# Substitutions in an antibody Fv directed at a NIPSNAP domain-containing protein

A surface rich in alanine offers an antibody few large side chains to grip. The site on this NIPSNAP domain-containing protein is largely helical, and its small residues lie among arginines and acids that are costly to strip of water. All structures and binding effects described here are computed, and none is measured.

Target sequence: MIHQLRIYEIFEHNREAFLERFDAHSARIMARHGFTLVATWETSTPNRREFVYLLSWPDEAAKDAGWAAFLADPEWIETKRATREAHGRLVGEIEDRVLVPVGDTPTLRTR

Starting Fv: VH: EVQLVQSGAEVKKPGASVKVSCKASGYTSTYQGMHWVRQAPGQGLEWIGYIFPALGYTTYRRKFQGRVTMTADTSTSTVYMELSSLRSEDTAVYYCARLDVSSPDDLRWYWGQGTLVTVSS VL: DVQVTQSPSSLSASVGDRVTITCRSSQSLLAFFNVNVLSWYLHKPGKAPQLLIYEASRRASGVPDRFSGSGSGTDFTLTISSLQPEDFATYYCQQQLNFQLTFGQGTKVEIK

Backbone model:
């Protein structure tokens, strides 16, 4: 089992539009392509607002297949197009970390 | 419209292998996975595994691990399921199935017509 | 690894009856914060399975509104509010975590 940490820069003026897209569209489309959500957070640093989420995958091959399917999903493609037209860019920089366990340390067990 | 056409019925002896094909026609994409499911006489539906052709990713139900191999020929939009070391309990109708996401407002599963595999001595 | 178990295994009912079928998963099917990867199928001999409900509670296109799904996490219910003659079938719940499908053992619905 591996984890994937995603950190999105969220523009303050588009926060509600981003959360609406995530809740109404992104999460549902991801779920049908094998995504498993461990947790989500919102936080602020002095420079930006962030939306953070943690995914779990059986292995890296499953992660690669899930993302490829999600990004090619016609509903997701249309959702991105429509929200870009209505609100401009919702997400700024994206940081992505594949995380593997270190030794016998405890891991998250929420599912 | 998507159609899934499977290869014809097969009769096999115990210990042999069978390879069932499933050809997709109509709108197709290598970014759409394919599941294999079987139903033995008088039994429920049993998932065998999944293949994602674009990356060659496969995952199999644990009881079939080591006996099943799924492959794809993306140039012909065809996936294959090969089951080895056949036993009488492998007698079943084998289906390929795909969740079609090409219509955003209308999710549909497409199923092949089924392939009867009979294992008898 | 994920097991789904249906109850009952079979039932007899009359046209017009309310029918309830349950499905329990060995682990949570909540794949994203409000999305359960649980579907319900109708299957008749000699035909391909027909999707009725996906994401626990969403009706597939063309499915009559007498079919409804509910539940979250590990416990799910399919309800047929008024059974019709064409609803003779075996019903399956099915989970889809990490590309893996697992079907329940089925519930056969017979008319008295």
């Amino acid at each position: 089992m591996i984890h994937q940490l995603r950190i999105y820069e969220i523009f303050e003026h588009n926060r509600e539009a981003f959360l609406e897209r995530f809740d109404a569209h992104s999460a549902r489309i991801m779920a049908r392509h094998g995504f498993t959500l461990v947790a989500t957070w919102e936080t602020s640093t002095p420079n930006r607002r962030e939306f953070v989420y943690l995914l779990s995958w059986p292995d890296e091959a499953a992660k690669d297949a899930g993302w490829a399917a999600f990004l090619a999903d016609p509903e997701w493609i249309e959702t991105k197009r429509a929200t870009r037209e209505a609100h401009g860019r919702l997400v700024g920089e994206i940081e992505d970390r594949v995380l593997v366990p270190v030794g016998d340390t405890p891991t998250l067990r929420t599912r | 419209e998507v159609q899934l056409v499977q290869s014809g019925a097969e009769v096999k002896k115990p210990g042999a292998s069978v390879k069932v094909s499933c050809k997709a026609s109509g709108y197709t994409s290598t970014y759409q996975g394919m599941h294999w499911v079987r139903q033995a006489p008088g039994q429920g539906l049993e998932w065998i595994g999944y293949i994602f052709p674009a990356l060659g990713y496969t995952t199999y139900r644990r009881k079939f691990q080591g006996r099943v191999t799924m492959t794809a020929d993306t140039s012909t939009s065809t996936v294959y399921m090969e089951l080895s070391s056949l036993r009488s309990e492998d007698t079943a109708v084998y289906y390929c199935a795909r969740l079609d996401v090409s219509s955003p407002d209308d999710l549909r599963w497409y199923w092949g017509q089924g392939t009867l595999v009979t294992v008898s001595s | 690894d994920v097991q789904v178990t249906q109850s009952p295994s079979s039932l007899s009912a009359s046209v017009g009856d309310r029918v309830t079928i349950t499905c329990r998963s060995s682990q949570s099917l909540l794949a994203f914060f409000n999305v359960n990867v649980l579907s319900w199928y109708l299957h008749k001999p000699g035909k391909a399975p027909q999707l009725l409900i996906y994401e626990a509670s969403r009706r597939a296109s063309g499915v009559p509104d007498r079919f409804s799904g509910s539940g979250s996490g590990t416990d799910f219910t399919l309800t047929i509010s008024s059974l019709q003659p064409e609803d003779f079938a075996t019903y399956y719940c099915q989970q889809q975590l990490n590309f893996q499908l697992t079907f329940g053992q089925g519930t056969k619905v017979e008319i008295k």

The prefixes H: and L: mark the antibody's heavy and light chains, and residues without a prefix belong to the target. Numbering is sequential along each chain. Each design is built on and compared with the reference, the best design up to that point.

## H:V101A/L:Q96L/L:F99A

In the starting Fv, H:Val101 of CDR-H3 contacts Arg32 and Asp73. In CDR-L3, L:Gln96 grazes Arg32, while L:Phe99 covers His33, Gly34, Ala65 and Gly66. With the three substitutions together, predicted affinity is far lower, and the starting Fv remains the reference.

H:Ala101 meets Pro74 and L:Leu96 rests against Arg32, but L:Ala99 only just reaches Gly34. The backbone hydrogen bond between L:Ala31 and Leu37 also disappears. Losing the phenyl ring is a plausible cause, although this design does not isolate it.

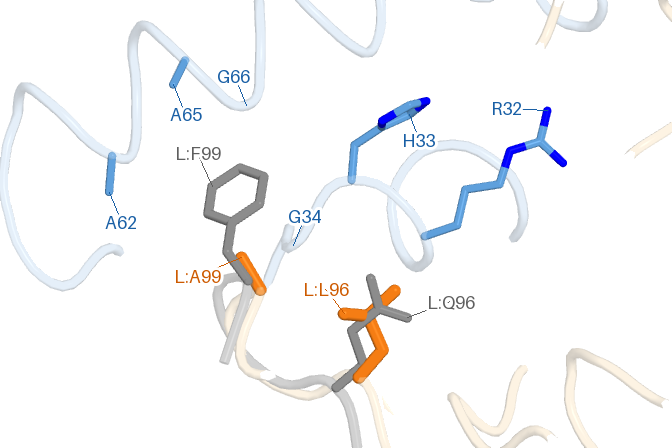
L:F99A/L:Q96L beside Arg32, His33, Gly34, Ala65 and Gly66, with old side chains in gray, new ones in orange and target residues in blue. In every panel, a dashed line is a polar contact in that particular model; a bond that most other predictions lack is treated as absent in the text.

## H:F52Y

H:Phe52 of CDR-H2 lies across Ala65, Ala68 and Ala69, and tyrosine adds a hydroxyl to its ring. The predicted effect is negative, so phenylalanine stays.

The new ring touches the same three alanines, while L:Phe33 loses contact with Leu37. The local contacts do not explain the decline, but a hydroxyl may be poorly accommodated among methyl groups that cannot hydrogen bond to it.

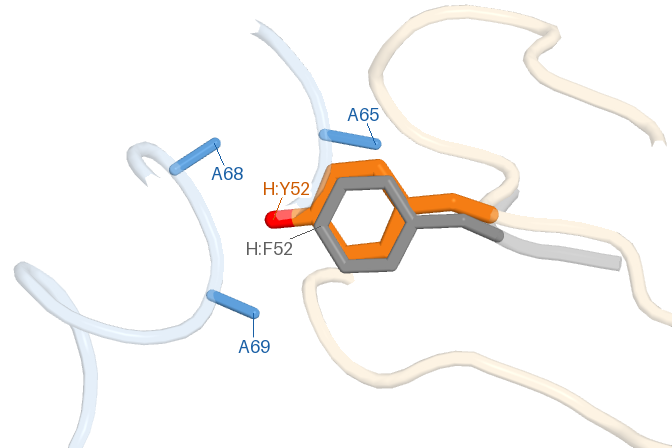
H:F52Y against Ala65, Ala68 and Ala69.

## H:S103P

Proline replaces H:Ser103, a CDR-H3 residue with no stable target contact. Predicted affinity is essentially unchanged, and the substitution is not kept.

H:Pro103 reaches Pro74, but H:Pro104 parts from Glu75 and L:Phe33 from Leu37. The gain and the losses may offset one another.

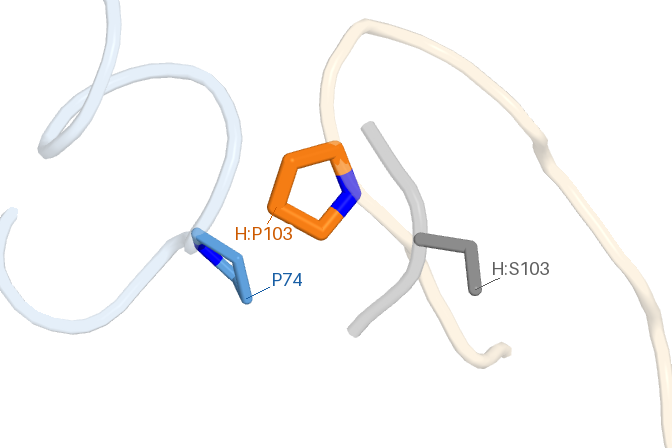
H:S103P near Pro74, with the earlier binder superimposed on the new pose.

## H:D105G

H:Asp105, also in CDR-H3, makes no persistent contact with the target. With glycine in its place, predicted affinity is higher, and this design becomes the reference.

Glycine forms no lasting contact either, so direct packing does not account for the gain. The loop faces an acidic stretch containing Asp73, Glu75 and Glu78, and removing a carboxylate may ease repulsion, which acts at a distance. Glycine may also permit a more suitable backbone conformation.

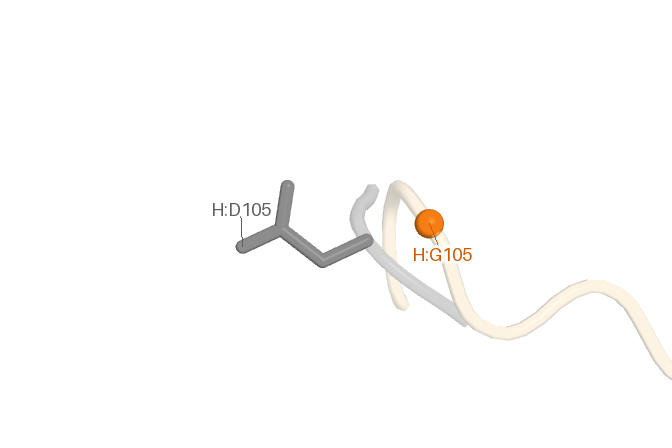
H:D105G, with no target residue near enough to be drawn.

## L:F33S

In the new reference, L:Phe33 of CDR-L1 touches Leu37 and Thr40. Exchanging it for a small, polar serine has a neutral predicted effect, and the reference stands.

Serine has no consistent target partner, while L:Val35 gains contact with Ala27 and L:Arg58 with Arg28. Either the ring contributes little or the new contacts compensate for it.

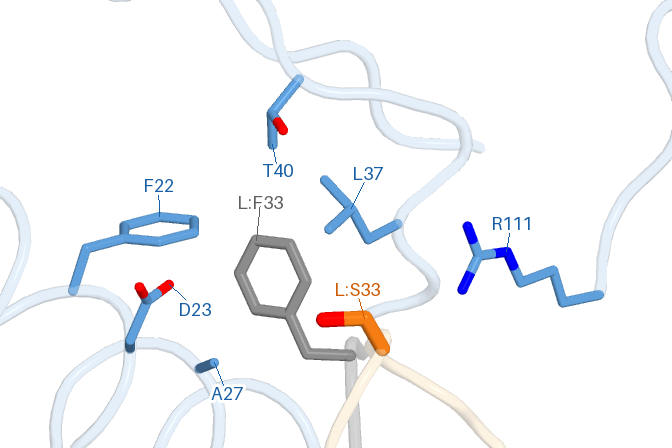
L:F33S with nearby Phe22, Asp23, Ala27, Leu37 and Thr40.

## L:V37Y

L:Val37 of CDR-L1 sits against Ala31 of the target, and this design enlarges it to tyrosine. Predicted affinity is lower, and valine is retained.

Tyrosine still meets Ala31, but the surrounding contacts shift. L:Phe33 gains Asp23 and Ala27, L:Phe32 loses Ala31 and Phe35, and the backbone hydrogen bond from L:Ala31 to Leu37 breaks. The larger ring probably displaces the loop from its close fit.

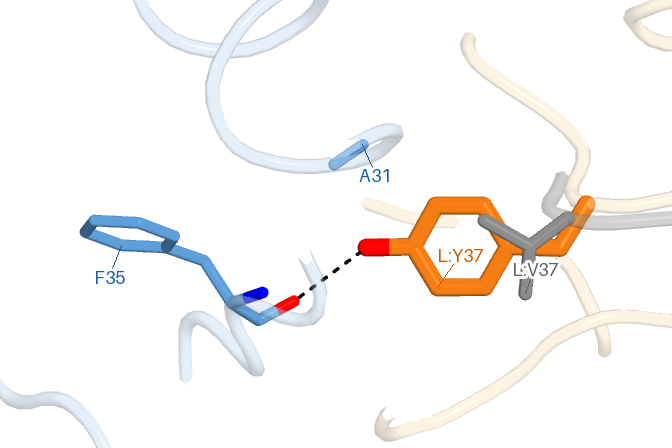
L:V37Y beside target residues Ala31 and Phe35.

## H:F52I

This design puts a branched aliphatic side chain in place of the H:Phe52 ring that spans Ala65, Ala68 and Ala69. The predicted effect is strongly negative, and the reference is unchanged.

The complex cannot be modelled reliably, so no new contacts can be assigned. Taken with the tyrosine result, this suggests that the alanine patch favors a side chain that is both flat and nonpolar.

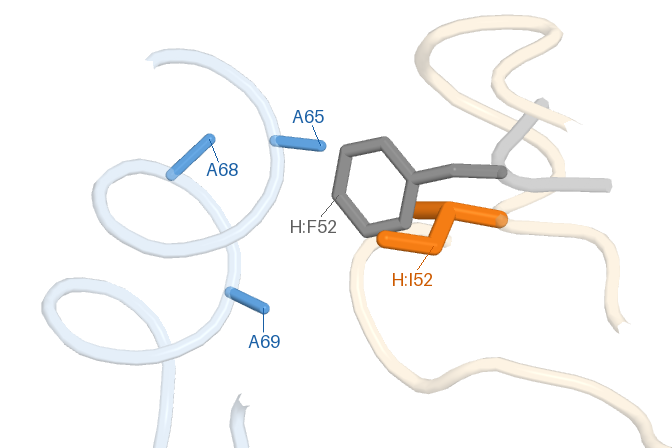
H:F52I with Ala65, Ala68 and Ala69.

## L:A31W/L:R58Y/L:F99W

L:Ala31 forms the backbone hydrogen bond with Leu37, and L:Arg58 of CDR-L2 lies near the similarly charged Arg28. L:Phe99 contacts His33, Gly34, Ala62, Ala65 and Gly66. Large aromatics at all three positions give lower predicted affinity, and none is carried forward.

L:Trp31 touches Thr36 but lacks the hydrogen bond, L:Tyr58 has no stable partner, and L:Trp99 loses Ala65. Elsewhere, L:Gln96 gains a hydrogen bond to the Arg32 backbone, while light-chain contacts with Met30, Ala31 and Pro58 are lost. Disturbed packing may outweigh any relief of charge repulsion, but the individual effects cannot be separated.

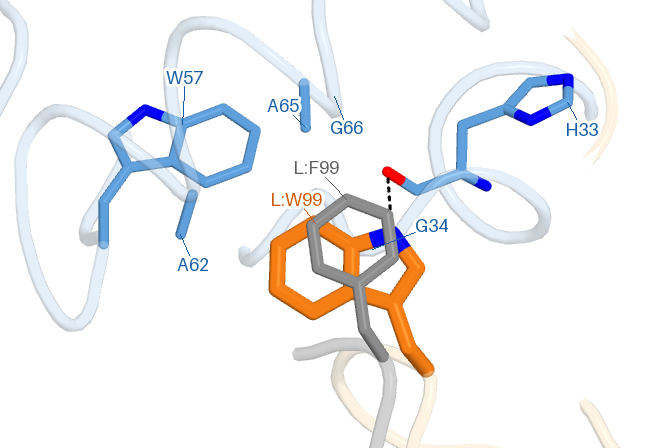
L:F99W among His33, Gly34, Trp57, Ala62, Ala65 and Gly66.

## H:L55Y

H:Leu55 of CDR-H2 rests on Asp64 and Ala65. When tyrosine replaces it, predicted affinity is much lower, so leucine remains.

Tyrosine keeps Asp64 but trades Ala65 for Ala68, and L:Arg58 gains contact with Arg28. These modest changes do not readily explain so large a decline. The longer, rigid side chain may fit the helix less closely than leucine does.

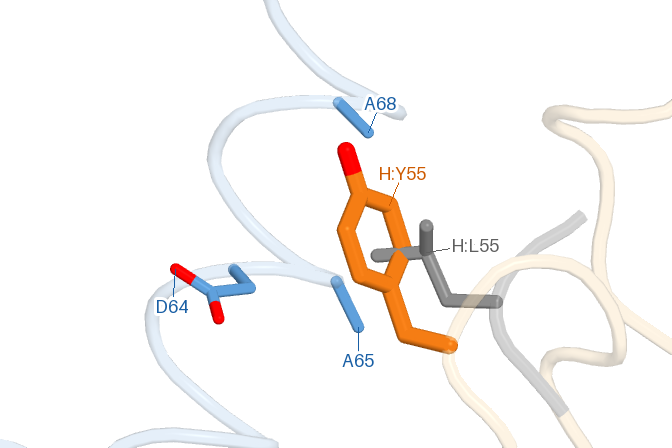
H:L55Y beside Asp64, Ala65 and Ala68.

## H:L55D/L:V35G/L:N98S

Three loops change together: H:Leu55 contacts Asp64 and Ala65, L:Val35 contacts Arg28 and Ala31, and L:Asn98 contacts Pro58. The combination has a large negative predicted effect and is discarded.

No dependable binding geometry emerges. In the reference pose, H:Asp55 would bring a negative charge close to Asp64, and L:Gly35 would remove nonpolar packing. Either could contribute, as could the shorter side chain of L:Ser98.

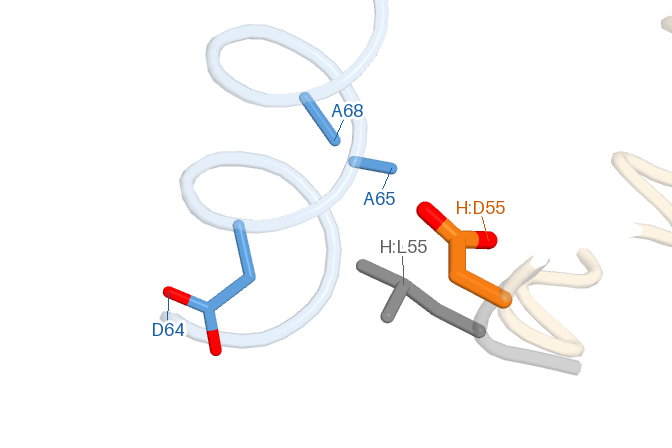
H:L55D near Asp64, Ala65 and Ala68, with the variant superimposed on the earlier design's pose.

## H:P104S

H:Pro104 of CDR-H3 lies against Glu75, and serine removes its ring. The predicted effect is positive, making H:P104S/H:D105G the reference.

H:Ser104 only brushes Glu75, while H:Ser103 gains contact with Glu78 and H:Val101 leaves Asp73. Releasing the backbone constraint of proline may let the loop settle more favorably along this polar helix.

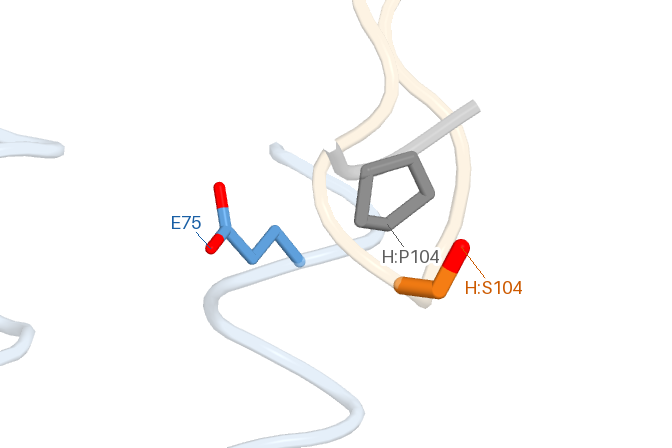
H:P104S next to Glu75.

## H:L55V/L:E55W/L:F99L

This design shortens H:Leu55, which touches Asp64 and Ala65, and places tryptophan at L:Glu55, which touches Arg28. It also removes the L:Phe99 ring from His33, Ala62, Ala65 and Gly66. Predicted affinity is far lower, and the reference holds.

The modelled pose is too uncertain for its contacts to be read. Reduced coverage of the small helix residues and loss of an acid beside Arg28 are both possible causes.

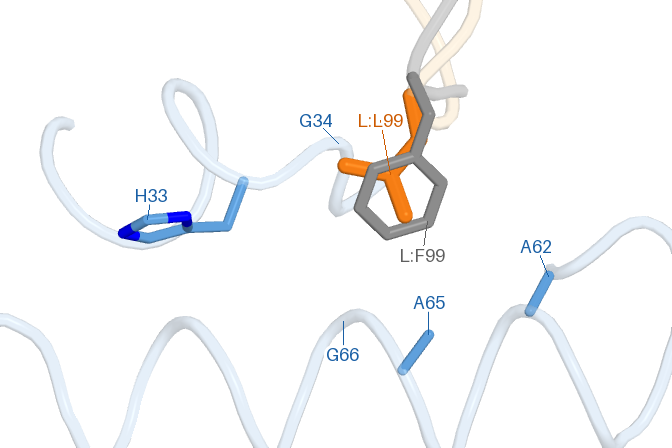
L:F99L with His33, Gly34, Ala62, Ala65 and Gly66.

## H:S103P alongside H:P104S/H:D105G

H:Ser103 now contacts Glu78 and is followed by serine and glycine, so proline enters a different loop than before. Predicted affinity stays about the same, and serine is kept.

H:Pro103 retains Glu78 and adds Pro74. An additional contact therefore need not bring a predicted benefit.

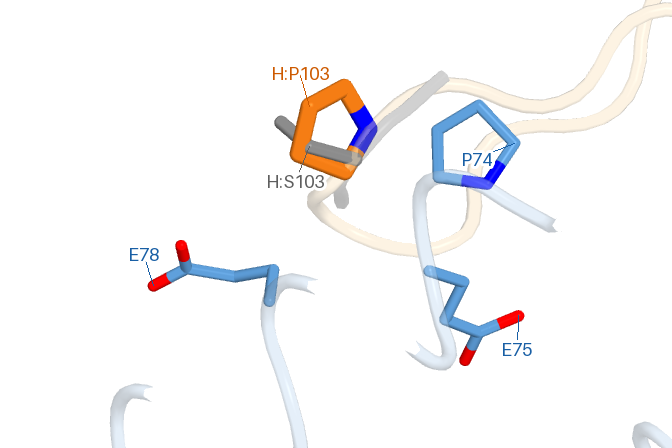
H:S103P beside Pro74, Glu75 and Glu78.

## H:G105D

H:Gly105 makes marginal contact with Glu75, and this design restores the original aspartate. The predicted effect is strongly negative, so glycine stays.

Aspartate finds no steady partner, H:Val101 loses Arg32, and H:Ser103 loses Glu78. Glycine is thus favored over aspartate whether proline or serine precedes it. Charge repulsion and altered loop geometry both remain plausible reasons.

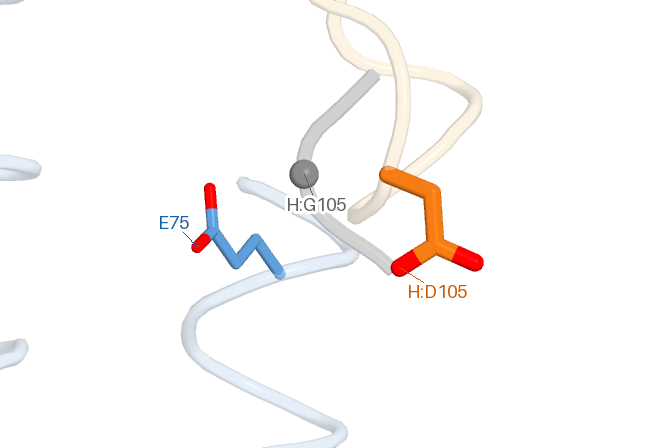
H:G105D near Glu75.

## H:Y31H/L:A31P/L:F33P

H:Tyr31 of CDR-H1 contacts Ala68 and Ala72. In CDR-L1, L:Ala31 hydrogen bonds to the Leu37 backbone, and L:Phe33 leans on the same residue. With histidine and two prolines in these positions, predicted affinity is higher, and all three substitutions enter the reference.

H:His31 keeps both alanines. L:Pro31 adds Thr36 and preserves the hydrogen bond, which proline can accept through its carbonyl, while L:Pro33 scarcely reaches Leu37. H:Leu99 gains Arg32, and L:Val35 gains Ala27. The prolines may hold CDR-L1 in a suitable shape, but no single substitution can be credited.

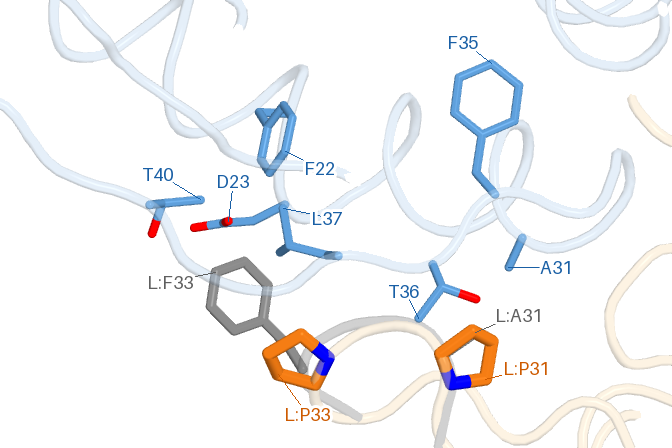
L:A31P/L:F33P near target residues Ala31, Phe35, Thr36, Leu37 and Thr40.

## H:S103P after H:Y31H/L:A31P/L:F33P

In the updated reference, H:Ser103 still touches Glu78. Its replacement by proline has a neutral predicted effect and is not adopted.

Proline contacts both Pro74 and Glu78. It reaches Pro74 in every background tested without a clear gain, which suggests that this contact is worth little.

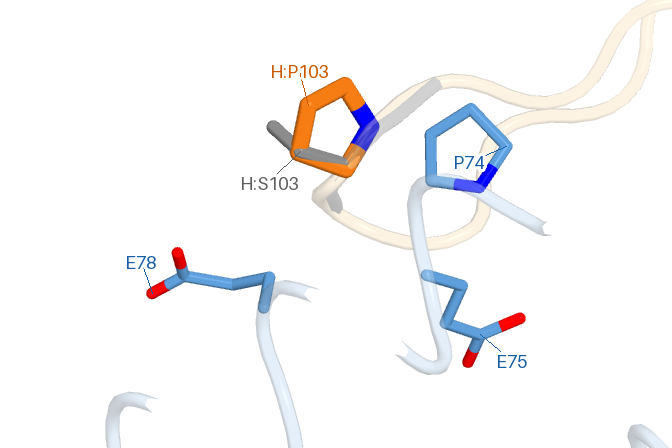
H:S103P with Pro74, Glu75 and Glu78.

## The resulting design: H:Y31H/H:P104S/H:D105G/L:A31P/L:F33P

The best design overall combines these five substitutions. Its predicted affinity is far higher than that of the starting Fv, and its interface is modelled with confidence.

Final Fv: VH: EVQLVQSGAEVKKPGASVKVSCKASGYTSTHQGMHWVRQAPGQGLEWIGYIFPALGYTTYRRKFQGRVTMTADTSTSTVYMELSSLRSEDTAVYYCARLDVSSSGDLRWYWGQGTLVTVSS VL: DVQVTQSPSSLSASVGDRVTITCRSSQSLLPFPNVNVLSWYLHKPGKAPQLLIYEASRRASGVPDRFSGSGSGTDFTLTISSLQPEDFATYYCQQQLNFQLTFGQGTKVEIK

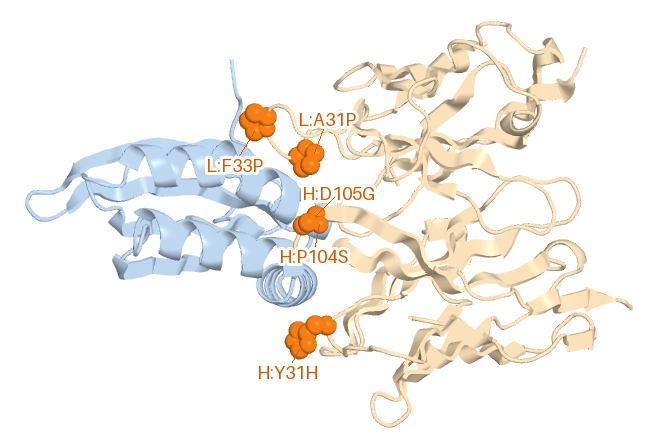
The whole final complex, with the target in pale blue, the binder in pale orange and side chains that differ from the start as orange spheres.

## What the predictions favor at this site

The predictions favor close nonpolar coverage of the alanine-rich helix from Ala61 to Ala72. Single substitutions give the clearest evidence: H:Phe52 is preferred to tyrosine or isoleucine, and H:Leu55 to tyrosine. H:Tyr57, H:His31 and L:Phe99 complete this surface. Every design that replaces L:Phe99 has lower predicted affinity, although each also carries other substitutions.

From Ala27 to Leu37, the favored arrangement has L:Phe32 spread across the surface, compact side chains at L:Val35 and L:Val37, and a backbone hydrogen bond to Leu37. L:Glu55 sits against Arg28, and aliphatic CDR-H3 residues meet Arg32. Of these, only L:Val37 is tested alone. The ring of L:Phe33 appears dispensable, and L:Pro31 and L:Pro33 are compatible with the fit.

Near Glu75 and Glu78, the predictions favor the small, uncharged H:Ser104 and H:Gly105, with either serine or proline just before them. They argue against aspartate in place of that glycine, against tyrosine at H:Phe52, H:Leu55 or L:Val37, and against removing the flat rings that cover the target's alanines.